Side-chain choices for a minibinder against a Haloarcula ASCH domain protein

A surface that mixes charged and nonpolar groups poses a chemical problem: a binder has to cover the nonpolar parts without stranding the nearby charges away from water. This site on the ASCH domain-containing protein from Haloarcula is such a surface, with aspartates, glutamates and arginines set among alanines, leucines and valines.

Target sequence: MEHTDSTMDSDPTDIKSLAISATDLVAAIEAAADGSETVLRVTPPFSGRMRARLHVVQPDDDDGPILIEPGSLLATDAPSYPTPDDTADELRDADDETYSVERHRTYHEQRLAEWRESLPDHVVDSTTLTDTEHDVTVSLLGP

Starting minibinder, 67 residues: SEEEEEEELKAKEKIFLKQLKKKAKEMKKRGFSEKKIEKIAKEAEKEAKKTGDFSYILALIEIMYAQ

Here is the predicted structure of the unmutated complex.
Amino acid sequence: MEHTDSTMDSDPTDIKSLAISATDLVAAIEAAADGSETVLRVTPPFSGRMRARLHVVQPDDDDGPILIEPGSLLATDAPSYPTPDDTADELRDADDETYSVERHRTYHEQRLAEWRESLPDHVVDSTTLTDTEHDVTVSLLGP
Amino acid sequence: SEEEEEEELKAKEKIFLKQLKKKAKEMKKRGFSEKKIEKIAKEAEKEAKKTGDFSYILALIEIMYAQ
Repeated sequence: MEHTDSTMDSDPTDIKSLAISATDLVAAIEAAADGSETVLRVTPPFSGRMRARLHVVQPDDDDGPILIEPGSLLATDAPSYPTPDDTADELRDADDETYSVERHRTYHEQRLAEWRESLPDHVVDSTTLTDTEHDVTVSLLGP
Repeated sequence: SEEEEEEELKAKEKIFLKQLKKKAKEMKKRGFSEKKIEKIAKEAEKEAKKTGDFSYILALIEIMYAQ
């Protein structure tokens, strides 16, 4: 396998910063919570500013792209994704409300909206690229 | 850009359909008829496409039918 000239474009150390949309990050974390193998993907050729994009992992994926676990982009104090079990428990623990499916739907929608709005505030400033020792800065793109 | 937004939408739809299929299998194991499962899945897909909130629609199914 020849690797000289074309592998220069695939060197992860060429990357200085990753740009990620907040909507892609939120979607990736939501999909992971639902059991999907989703990641953020950086596709070569690499340069100083790269975009990481939502990607569903496939069995025949190429080896060249860099895959980033969405959770690795979150600070340790980031809010957890609210599952239906979580919001059911929260609703049942509230003394002033009787549980019902309709109240659960409304409460879950509110908790999910709050989570989505808060998550971007907990994105790290930098991360180490997977399977490397190379640090890159992280920037969120607006909606 | 339009191209970036279209790619994001396609990825979200792919995730949604995969997870909807998983939930349908779980409902079948729990004894729901295939006719009822198909109705729920069709309505869920329609609502998800209308609203664009694929994860909420999946959570809705779990809230309404997991218990």

All structures and effects on binding described here come from computer modelling, and none is measured. Each variant is compared with the template, meaning the best design so far.

What does E4Y, in the binder's first helix, do? It scores below the starting template. An acid gives way to an aromatic ring, but neither design has a reliable placement on the target, so contacts cannot explain the result.

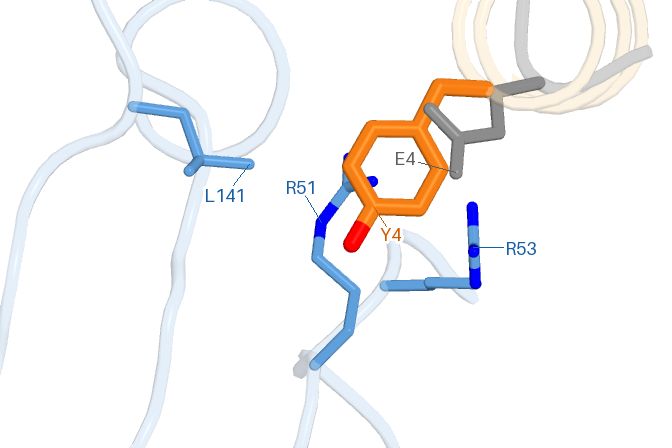
E4Y is shown with target Arg51, Arg53 and Leu141, with the old side chain in gray, the new one in orange and target residues in blue. Each close-up shows one of several predicted models, with close polar atoms joined by dashes; a bond that most other predictions lack is treated as absent in the text.

How does E62D, in the third helix, fare? Predicted binding is reduced. The side chain keeps its charge and loses a methylene group, while the binding mode stays uncertain.

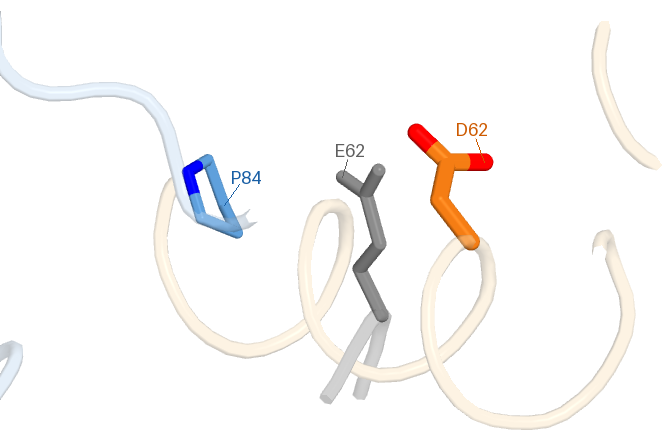
E62D is shown with target Pro84.

What happens with I63K, one residue along? This variant scores below the template. A branched hydrocarbon becomes a flexible, positively charged chain, with no dependable contacts for either.

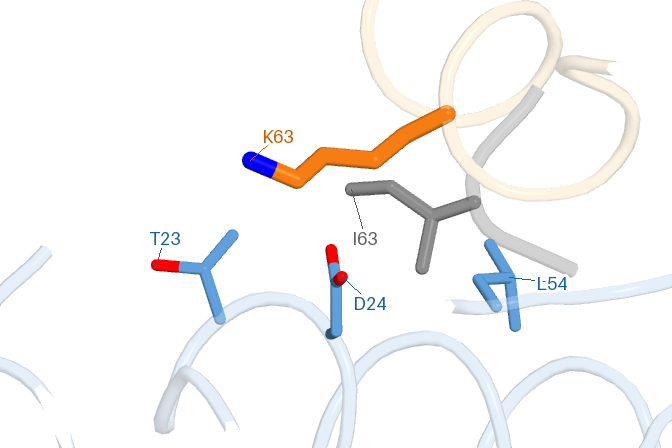
I63K is shown with target Thr23, Asp24 and Leu54, with the old binder overlaid on the new pose.

Does E8A, in the first helix, make a difference? It reduces predicted binding. Alanine removes a charge and generally suits a helix, but the complex remains too poorly defined to suggest a cause.

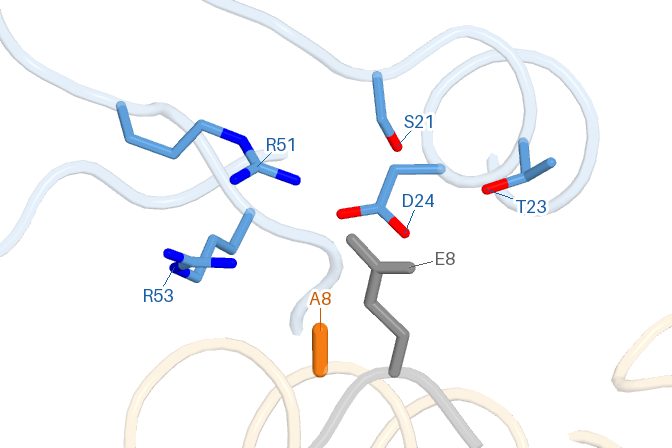
E8A is shown with target Thr23, Asp24, Arg51 and Arg53.

What about A11F, a turn farther along that helix? It scores below the template. A methyl group grows into a bulky aromatic side chain, and the binder still has no settled position.

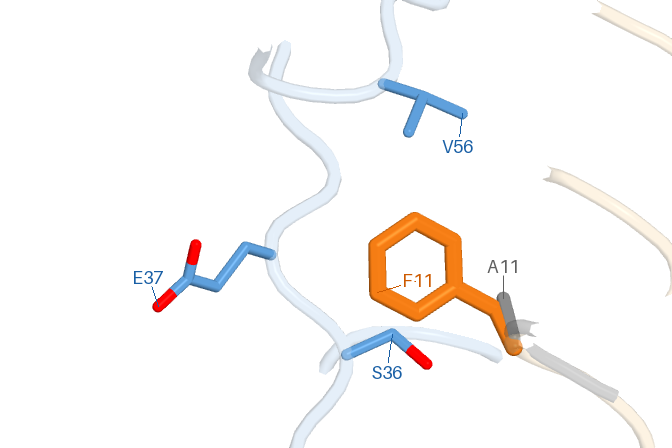
A11F is shown with target Ser36, Glu37 and Val56, with the old binder overlaid on the new pose.

How does I63T, in the third helix, compare? Predicted binding is reduced, so the starting design remains the template. Threonine is branched like isoleucine but smaller and polar, and the docking is again too uncertain to interpret.

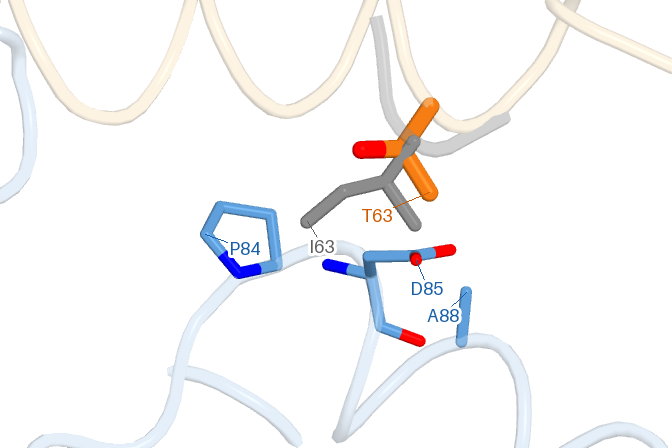
I63T is shown with target Pro84, Asp85 and Ala88, with the old binder overlaid on the new pose.

What does S55F, early in the third helix, do? It scores far above the template and takes its place. With serine there is no reliable binding mode, whereas binder Phe55 rests against target Ala27, Glu30 and Ala31. The small alanines probably leave room on the target helix for a broad ring, which can also cover the hydrocarbon stem of the glutamate.

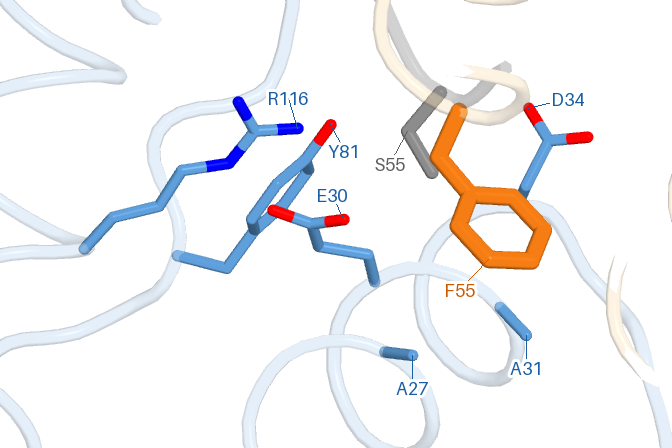
S55F is shown with target Ala27, Glu30, Ala31 and Tyr81.

What follows from Y56F, next door? Predicted binding is greatly reduced. Binder Tyr56 lies against target Glu109 and Leu112 and hydrogen bonds to Glu109. Phenylalanine keeps the packing but lacks the hydroxyl for that bond, and binder Leu60 also loses touch with target Arg105. The hydroxyl may therefore help hold the third helix in position.

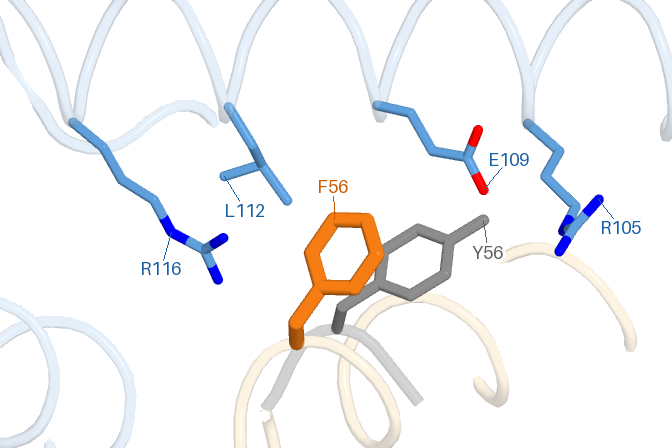
Y56F is shown with target Arg105, Glu109 and Leu112.

How does K12W, in the first helix, fare? It scores far below the template. Binder Lys12 touches target Leu54, but with tryptophan the binder can no longer be placed reliably. The rigid double ring may be too large for a space that a flexible chain fits.

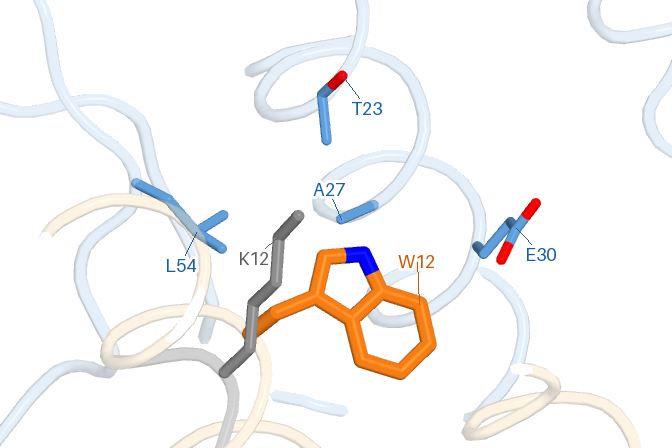
K12W is shown with target Thr23, Ala27, Glu30 and Leu54.

Does D53E, in the loop before the third helix, matter? Predicted binding is reduced. Either acid forms a salt bridge with target Arg116, but in the variant binder Ile15 leaves target Ala31 and binder Glu62 approaches the like-charged target Asp34. The longer side chain perhaps keeps its bridge by nudging the rest of the binder.

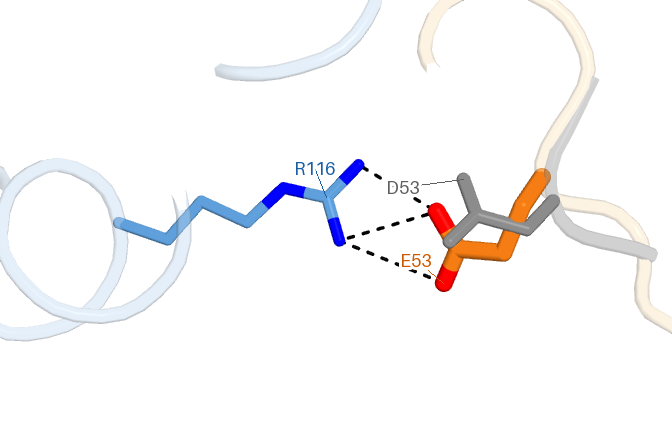
D53E is shown with target Arg116.

What happens with E8L, in the first helix? Predicted binding is improved, and the mutation joins S55F in the template. Binder Glu8 sits near another acid, target Asp24, while leucine nestles against target Thr23, Asp24 and Leu54. Target Arg53 also gains a salt bridge with binder Glu7 and trades its bridge with binder Glu4 for a backbone hydrogen bond. Relief of repulsion and added packing plausibly both contribute. E8A also removes the charge, without benefit, though in a design lacking Phe55.

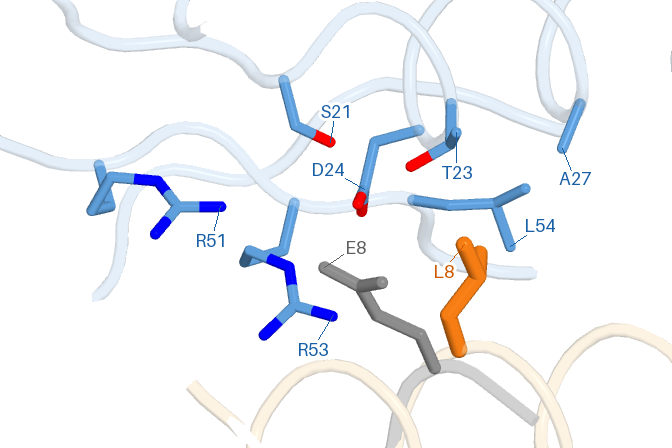
E8L is shown with target Thr23, Asp24, Arg53 and Leu54.

What does F55V do in the third helix? It scores far below the new template. Valine keeps the contact with target Glu30 and touches Tyr81, but gives up Ala27 and Ala31. The salt bridge from binder Lys23 to target Asp34 goes too, as does the contact of binder Met64 with target Val101. New contacts from binder Ile15, Gln19 and Ala59 apparently cannot make up the loss.

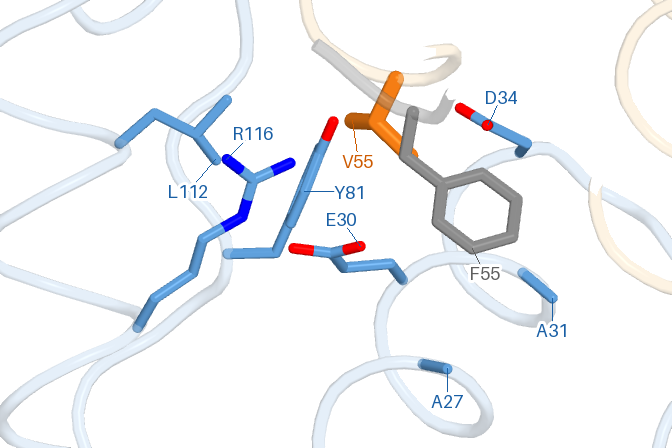
F55V is shown with target Ala27, Glu30, Ala31 and Tyr81.

And F55L, at the same position? Predicted binding is sharply reduced. Of the ring's partners, leucine retains only target Glu30, and the salt bridges from binder Glu7 to target Arg53 and binder Lys23 to target Asp34 disappear. Being nonpolar seems insufficient here without the ring's reach and flat shape.

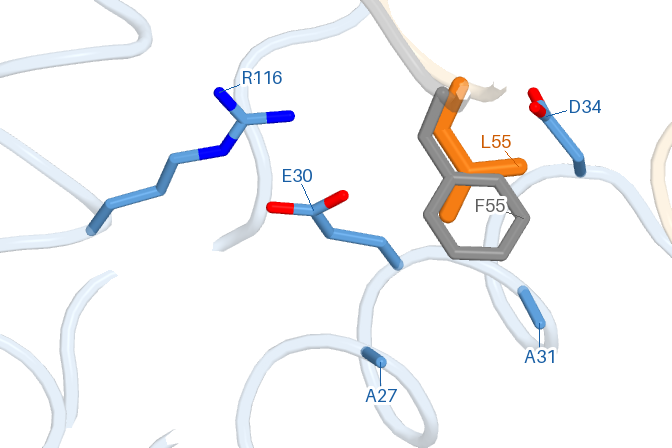
F55L is shown with target Ala27, Glu30, Ala31 and Asp34.

How does A59F, a turn along the third helix, compare? The variant scores far below the template. Binder Ala59 only grazes target Pro84 and His108, and with phenylalanine the docking becomes uncertain. A light contact need not mean spare room, and the ring probably crowds the interface.

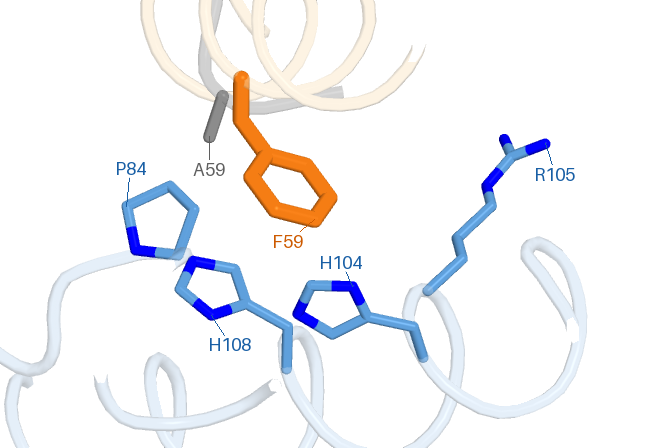
A59F is shown with target Pro84, His104, Arg105 and His108.

What about I63E, another turn along? Predicted binding is greatly reduced. Binder Ile63 fits among target Pro84, His104, Arg105 and His108, whereas the glutamate variant has no trustworthy placement. Although arginine and histidine can pair with an acid, this patch appears to prefer a hydrocarbon against its rings and methylene groups.

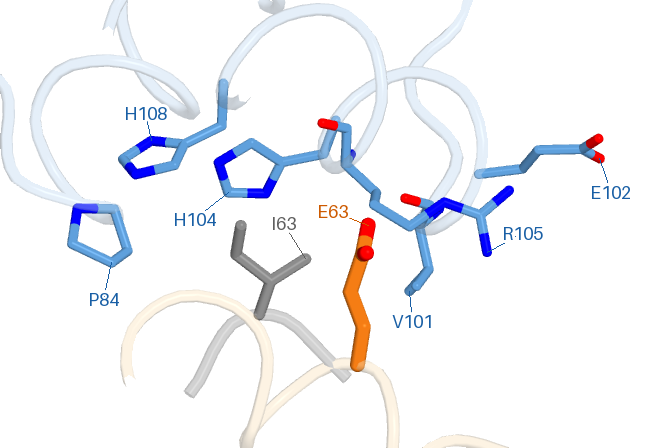
I63E is shown with target Pro84, His104, Arg105 and His108, with the variant overlaid on the template's pose.

What follows from E4W, near the start of the first helix? It scores far below the template. Binder Glu4 forms a salt bridge with target Arg51 and meets Arg53 through packing and a backbone hydrogen bond. The variant docks differently, with tryptophan against target Ala22, Thr23, Val26 and Pro143. The glutamate's polar contacts may help set the binder's orientation.

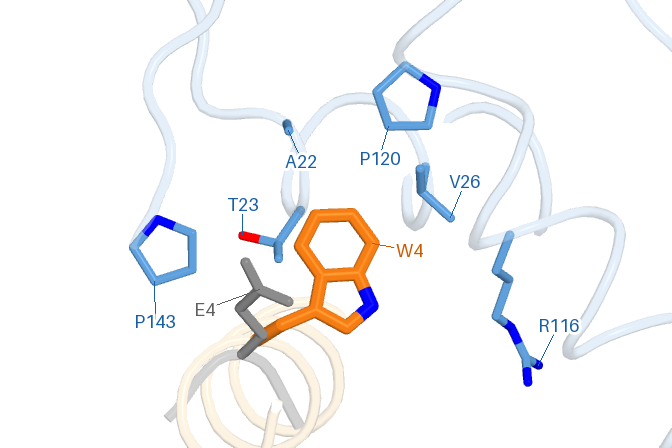
E4W is shown with target Ala22, Thr23, Val26 and Pro143, with the old binder overlaid on the new pose.

How does F55I, in the third helix, fare? Predicted binding is strongly reduced. Isoleucine reaches target Glu30 and Ala31 but misses Ala27, and binder Met64 parts from target Val101. Valine, leucine and isoleucine all lose target Ala27, which suggests that spanning the whole patch matters.

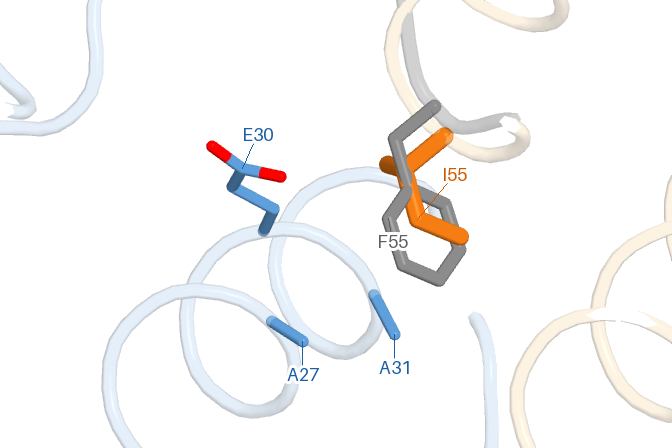
F55I is shown with target Ala27, Glu30 and Ala31.

What does E62D do in the third helix of the current template? The variant scores above the template and replaces it. Both acids touch target Pro84, and aspartate also lies near the like-charged target Asp34, so local contacts do not explain the gain. It may arise elsewhere: binder Ile15 picks up target Leu54, and binder Gln19 exchanges its hydrogen bond to target Ser36 for bonds to the side chain and backbone of Asp34. The same mutation reduces predicted binding in the starting design, so its effect depends on the surrounding sequence.

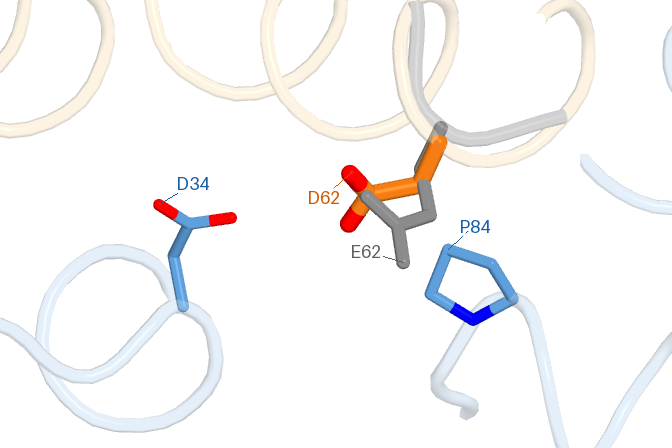
E62D is shown with target Asp34 and Pro84.

The best design overall carries E8L, S55F and E62D, and scores far above the start with a confidently modelled interface.

Final sequence: SEEEEEELLKAKEKIFLKQLKKKAKEMKKRGFSEKKIEKIAKEAEKEAKKTGDFFYILALIDIMYAQ

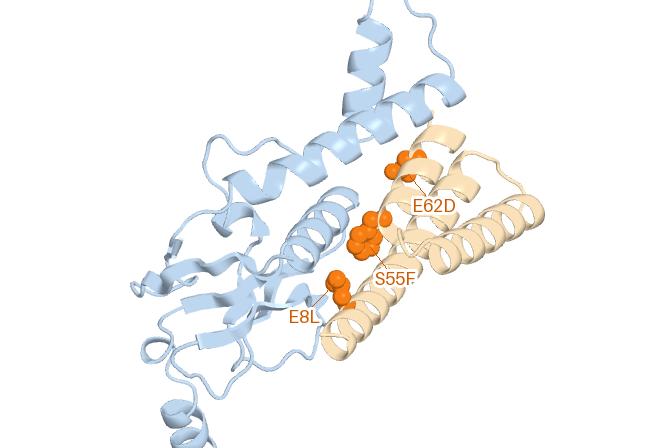
The whole final complex is shown with the target in pale blue, the binder in pale orange and the side chains changed by E8L, S55F and E62D as orange spheres.

Against this target, the predictions favor a third helix with phenylalanine at binder position 55 to span target Ala27, Glu30 and Ala31, tyrosine at 56 to hydrogen bond with target Glu109, a small residue at 59, and nonpolar isoleucine at 63 against target Pro84 and the nearby histidines. In the first helix they favor leucine at position 8 beside target Asp24 and Leu54, and glutamate at 4 facing target Arg51 and Arg53. Aspartate is preferred to glutamate at binder position 53, opposite target Arg116, and also at 62 once Leu8 and Phe55 are present. Binder Glu7, Ile15, Gln19, Lys23, Leu58 and Leu60 complete the modelled interface, though no variant tests them. The predictions disfavor bulky rings at binder positions 4, 12 and 59, aliphatic substitutes at 55, loss of the hydroxyl at 56, and a charge at 63.